# Reviewing a minibinder against a FecR domain protein

The target is a bacterial FecR protein domain-containing protein.

Target sequence: MLKKIAIFILAPLTIQANVLFGEEFIGGLRNAKGTCSIERNGVDIPAQNGFKILQNDILKTGPNGSIGVIFKDNTRISMGPDSRIVMSRYVFEPDQNRFSFLAKIVKGSLSYISGSLGKLSPESVAVETPTATVGIRGTRFLLKIDNP

Starting binder: MDVIEVALRAENQRIEVEAFGDDEIEVTFTVPEDLYEFIREILEELAERYEVFPERNPDGTVRIRIRPKR

Predicted structure:
């Protein structure tokens, strides 16, 4: 005759705290080619496919480089050569009706294909340039910065 | 499917945008007021091809909405 002893272990707050303090990625790298890097907290990280992108990451391509990113909402971007783009803001919270997509382009080119974010909230999609903020309502766009 | 193909040139910089979508496609430039005054003639030329709606914001910027013509 053996009694089953139920050990009640109080779940420590640390399990919930780890979830709360975990960094949340906004998307993943795809099709990185040539010279590419990610700058995070002042440190350059070589770009690799599947690398998780965080808000405020700086995406960089050299003369022969390109980077693709697929975001959580299936928004897709790609960068051409000689490009520098900051992922300044990404919010995809459809349950709270919160949407934002803001990329800052310092130089180069950006190609964009809308996902659920752009379809649900077209007015929330913008690209910031050195001289202007560009809002784009559409299914896809190409933006280039040229300092002639 | 509609296309908006526009460029803004000011202060030794060119911004080129090519946007694709349905009949609700729109490109918007938000610029400081002094830059807007510099580029007004270029916007008048753009208005030959597109509907162009400038609007001054309270924060001292100008929002320029660009849509396909009907």
């Amino acid at each position: 005759m053996l009694k089953k002893i139920a050990i009640f272990i109080l779940a420590p707050l640390t399990i919930q705290a780890n979830v709360l303090f975990g960094e949340e990625f906004i998307g993943g790298l795809r099709n990185a080619k040539g010279t590419c890097s990610i700058e995070r907290n002042g440190v350059d990280i070589p770009a690799q496919n599947g690398f998780k992108i965080l808000q405020n990451d700086i995406l960089k391509t050299g003369p022969n480089g390109s980077i693709g990113v697929i975001f959580k909402d299936n928004t897709r971007i790609s960068m051409g050569p000689d490009s520098r783009i900051v992922m300044s803001r990404y919010v995809f919270e459809p349950d709270q009706n919160r949407f934002s997509f803001l990329a800052k382009i310092v130089k180069g080119s950006l190609s964009y294909i809308s996902g659920s974010l752009g379809k649900l909230s077209p007015e929330s999609v913008a690209v910031e340039t050195p001289t202007a903020t560009v809002g784009i309502r559409g299914t896809r766009f190409l933006l280039k910065i040229d300092n002639p | 499917m509609d296309v908006i193909e526009v460029a803004l040139r000011a202060e030794n910089q060119r911004i080129e945008v090519e946007a694709f979508g349905d009949d609700e496609i729109e490109v918007t430039f938000t610029v400081p007021e002094d830059l807007y005054e510099f580029i007004r003639e270029i916007l008048e030329e753009l208005a030959e091809r597109y509907e162009v709606f400038p609007e001054r914001n309270p924060d001292g910027t100008v929002r320029i909405r660009i849509r396909p013509k009907r």

All structures and binding outcomes here are computational predictions, untested by experiment.

## G21E

Binder G21, on strand 2, grazes target T139. With glutamate here, the modelled interface deteriorates sharply relative to the starting design, which remains the baseline. E21 finds no stable partner, and binder E26 stops packing against target R137. The backbone may need glycine's flexibility at this point.

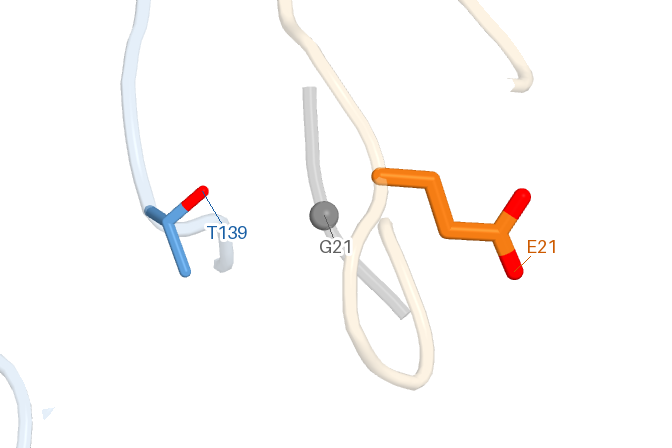
G21E near target T139, with the old side chain gray, the new one orange and target residues blue. Dashes in these pictures mark polar contacts in a single prediction; the text follows the consensus of the predictions, so the two can differ.

## R14K/E16D

On strand 2, binder R14 and E16 form backbone hydrogen bonds with target D146 and K144, respectively, and E16 lies near the like charge of D146. The variant falls far behind in the prediction and cannot be placed reliably. Both mutations conserve charge, so aspartate's poor fit to strands is a possible cause, although neither is tested alone.

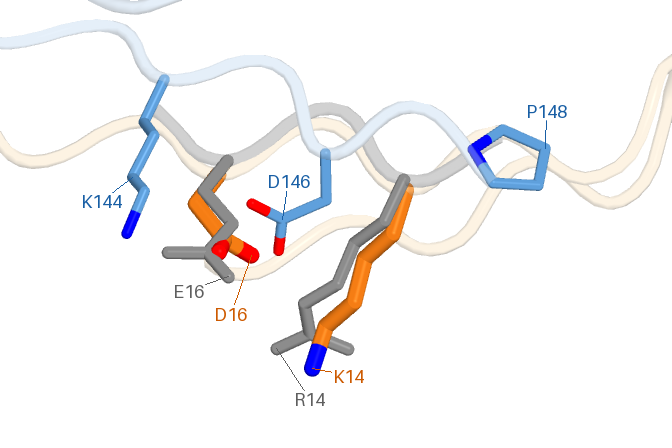
R14K/E16D with target K144, D146 and P148.

## E18F

Binder E18 pairs its backbone with target L142. Phenylalanine reduces predicted binding. The pairing survives, the ring rests against L142, and binder I15 gains contact with target L143, so the contacts do not explain the decline.

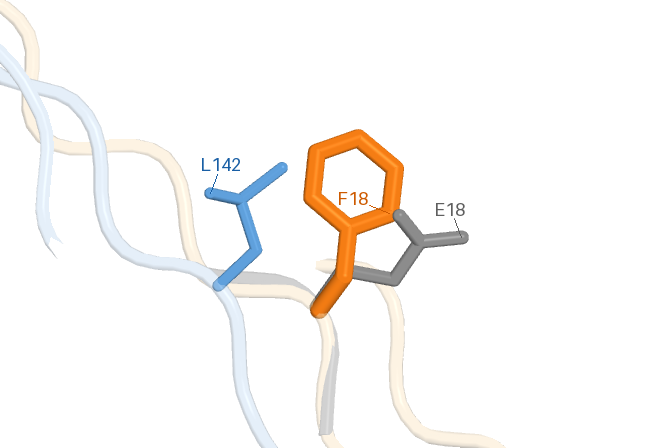
E18F beside target L142.

## R14F

This mutation puts an aromatic ring in place of binder R14, the backbone partner of target D146. Predicted binding is essentially unchanged, and the baseline keeps arginine. The backbone bond persists, suggesting that it matters more than the side chain. Elsewhere, binder Q13 gains a hydrogen bond to target T129, binder E16 is no longer near D146, and binder T28 loses its packing against target G135.

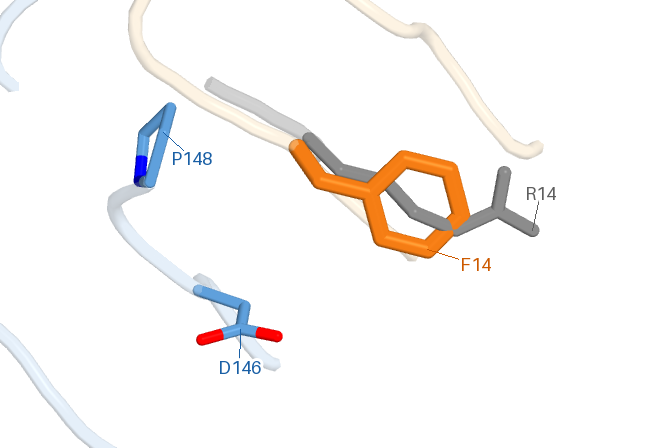
R14F with target D146 and P148.

## V27A

Binder V27, on strand 3, has only marginal contact with target V134 and G135. The alanine variant is much less likely to bind, by the model, and has no dependable pose. Valine may support the binder's own fold, holding this strand in shape for pairing.

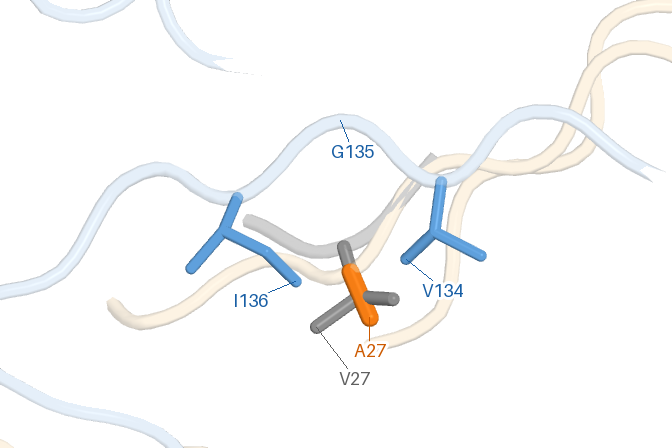
V27A near target V134, G135 and I136.

## E18P/E24K

Binder E18 bonds to the backbone of target L142, while E24, in a binder loop, brushes target R137. Predicted binding drops steeply, and the model settles on no convincing complex. Proline lacks the amide hydrogen used in strand pairing, and lysine brings positive charge toward R137; either could contribute.

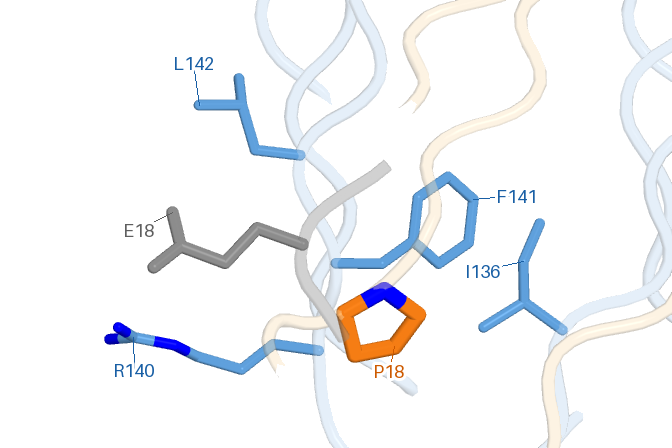
E18P, overlaid on the earlier pose, with target I136, R140, F141 and L142.

## Q13M/T28K

Binder Q13 lies against target P130, T131 and I145 and hydrogen-bonds to T131 and N147. Binder T28 pairs with and packs against target G135. The double mutation comes out far behind in the prediction, with its placement uncertain. Losing glutamine's polar bonds or threonine's strand preference might be responsible, but the effects cannot be separated.

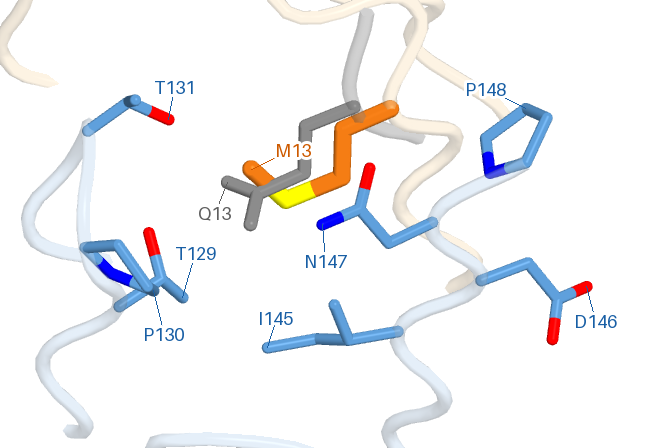
Q13M among target P130, T131, I145 and N147.

## E16V

Valine removes the charge of binder E16, which pairs with target K144 and sits near the acidic target D146. The prediction is about level with the baseline, so the mutation is not kept. The backbone bond holds, binder R14 gains a salt bridge to D146, and binder L35 reaches target T131. Relieving the charge repulsion is apparently not enough.

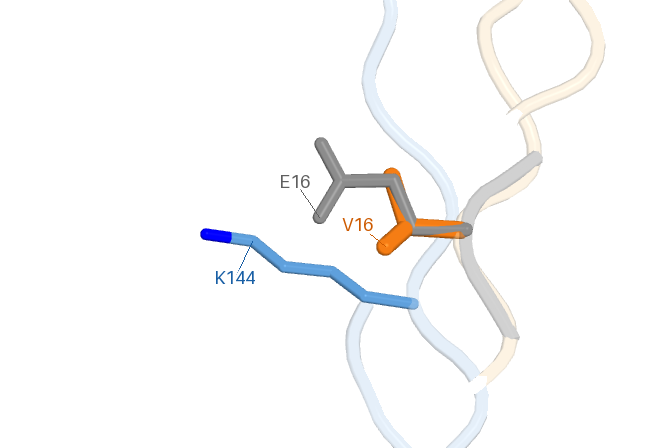
E16V beside target K144.

## I25V

Binder I25 sits in a loop, just within reach of target R137. Shortening it to valine leaves the modelled interface about as good as before, and isoleucine stays. V25 makes the same glancing contact, so the missing carbon probably contributes little.

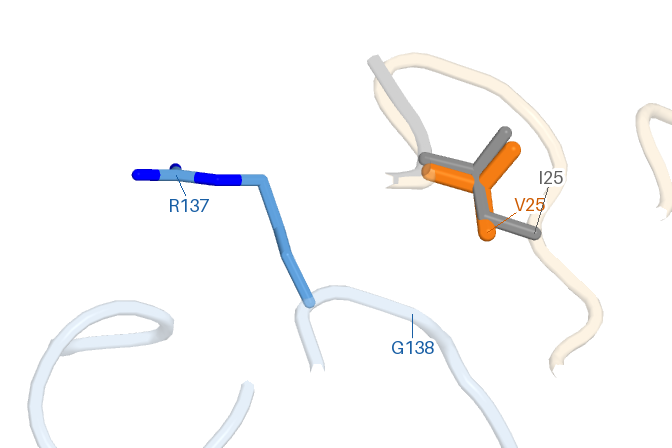
I25V near target R137 and G138.

## E16T

A small, neutral, polar residue replaces binder E16, opposite target K144 and close to target D146. The modelled interface improves, and this variant becomes the baseline. T16 keeps the backbone bond and sheds the like-charge contact, while binder I15 gains packing against target L143.

Charge relief and a strand-friendly branched side chain may help, but valine offers both without a gain. Threonine's hydroxyl may better suit these charged surroundings, though no specific contact shows this.

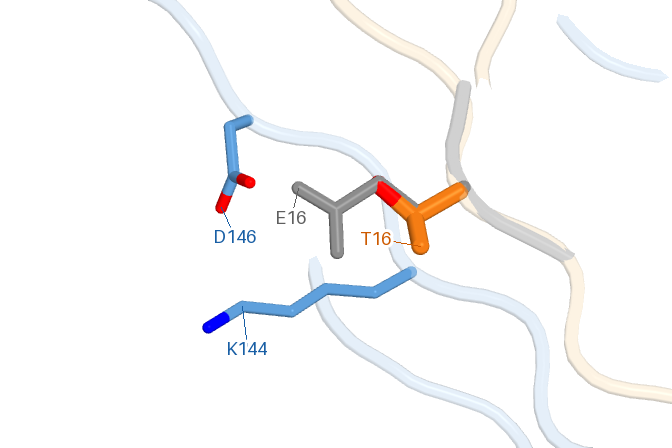
E16T with target K144 and D146.

## T16W/E24W

Tryptophans replace binder T16, paired with target K144, and binder E24, at the fringe of target R137. By the model, binding becomes far less likely than for the E16T baseline. No reliable pose emerges. The large rings may be hard to accommodate at either site or both.

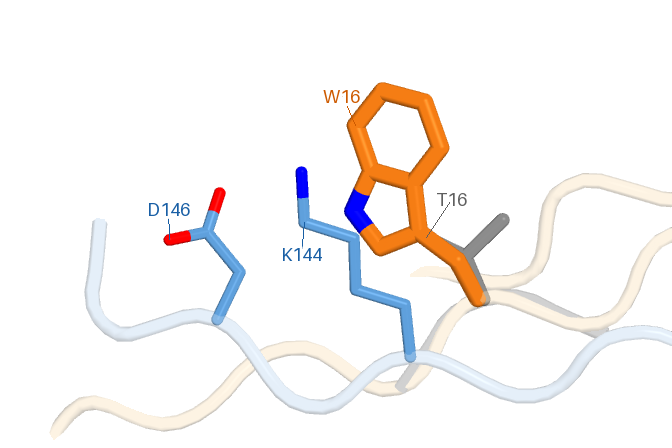
T16W with target K144 and D146.

## I25F

Binder I25, in faint contact with target R137, becomes aromatic. Predicted binding is greatly reduced. F25 packs against target G138, and binder I15 loses its contact with target L143. Since valine is tolerated here, the ring's bulk or shape may disturb how the loop sits.

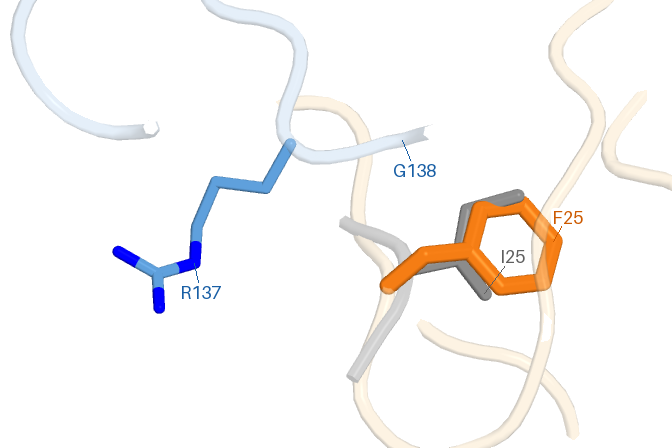
I25F near target R137 and G138.

## A10I/F20Y

Binder A10, on strand 1, scarcely reaches target T131. Binder F20 makes backbone hydrogen bonds with target T139 and R140 and lies against R140. The pair comes out ahead in the prediction and joins E16T in the baseline.

I10 now packs against T131, Y20 retains the contacts of phenylalanine, and binder I15 loses its packing with target L143. Isoleucine may fill a gap, and tyrosine may offer a more polar ring beside arginine, but neither can be credited alone.

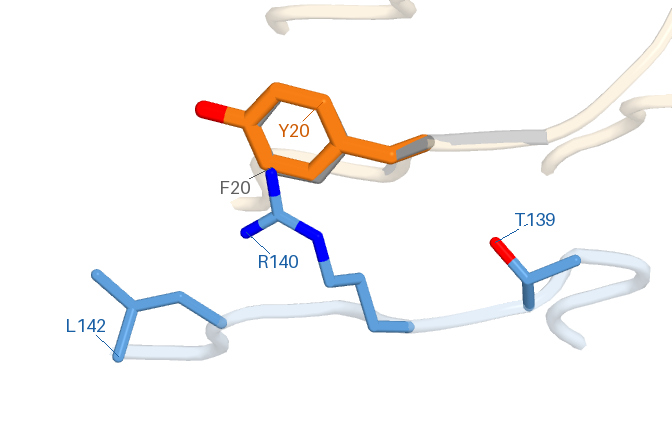
F20Y with target T139, R140 and L142.

## E18I

A branched hydrophobic residue replaces binder E18, across from target L142. Predicted binding holds about steady, and glutamate is retained. I18 preserves the backbone bond and adds no packing. Taken with E18F, this suggests that hydrophobicity offers little here.

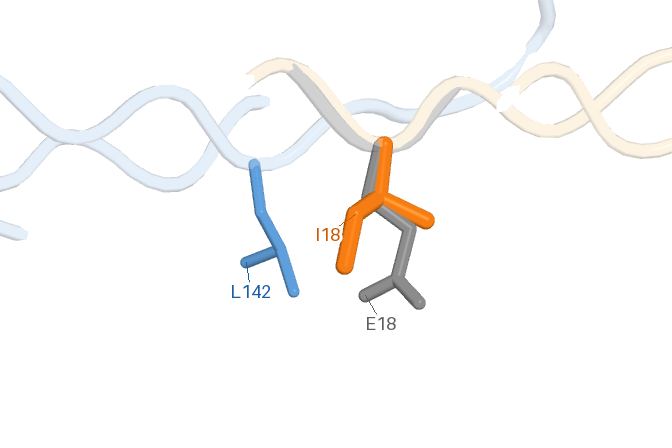
E18I beside target L142.

## F29K

On strand 3, binder F29 rests against target V134. With lysine, the modelled interface deteriorates severely and the binder has no well-defined placement. A charged side chain probably spoils the nonpolar contact and may also unsettle the binder's core.

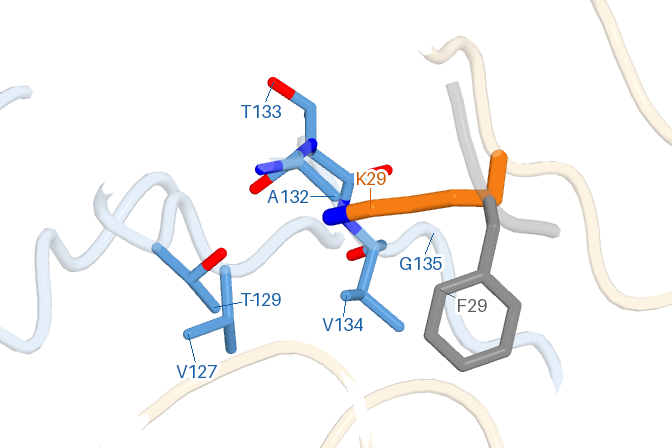
F29K, overlaid on the earlier pose, with target V127, T129, A132 and V134.

## Q13L/E24P

In the baseline, binder Q13 contacts target P130 and I145 and hydrogen-bonds to target N147, while binder E24 skims target R137. The variant roughly ties in the prediction and is not adopted. L13 loses the hydrogen bond but keeps the packing, and both it and binder E11 now meet target T131. P24 remains peripheral. The added packing may offset the lost bond.

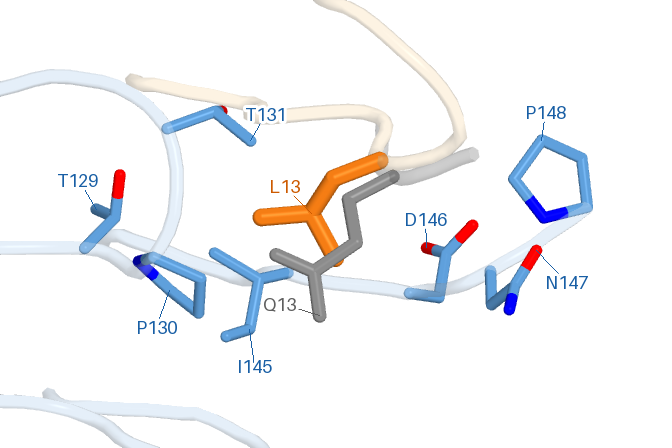
Q13L among target P130, T131, I145 and N147.

## A10I/E16T/F20Y

The best design overall carries these three mutations. Its predicted binding is improved over the start, and its interface is modelled with confidence.

Final binder: MDVIEVALRIENQRITVEAYGDDEIEVTFTVPEDLYEFIREILEELAERYEVFPERNPDGTVRIRIRPKR

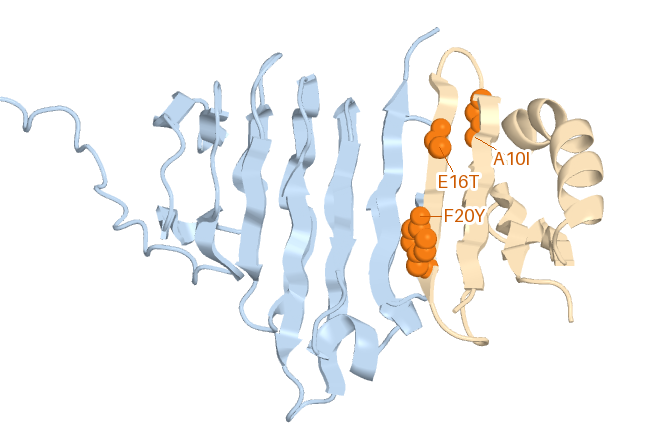
The final complex, with the target pale blue, the binder pale orange and the A10I/E16T/F20Y side chains as orange spheres.

## What this target wants

The predictions favor a binder that pairs two strands with the target's backbone. Binder positions 14, 16, 18 and 20 run along target D146, K144, L142 and R140/T139, while binder positions 26, 28 and 30 pair with target R137, G135 and T133.

Nonpolar side chains accompany this pairing: binder I15 meets target T129 and I145, and binder V17, F29 and V31 meet target L143, V134 and A132, respectively. Of these, only F29 is probed, and the model strongly prefers it to lysine. It also favors threonine at binder position 16 and, as a pair, binder I10 against target T131 with binder Y20 against target R140. Binder position 13 accepts glutamine, or leucine alongside E24P, against target P130 and I145.

On the binder, the predictions argue for keeping G21 and V27 despite their sparse contacts, and for avoiding phenylalanine at 18 or 25. Proline at 18, aspartate or tryptophan at 16, and lysine at 28 also look risky, though that evidence comes only from double mutations.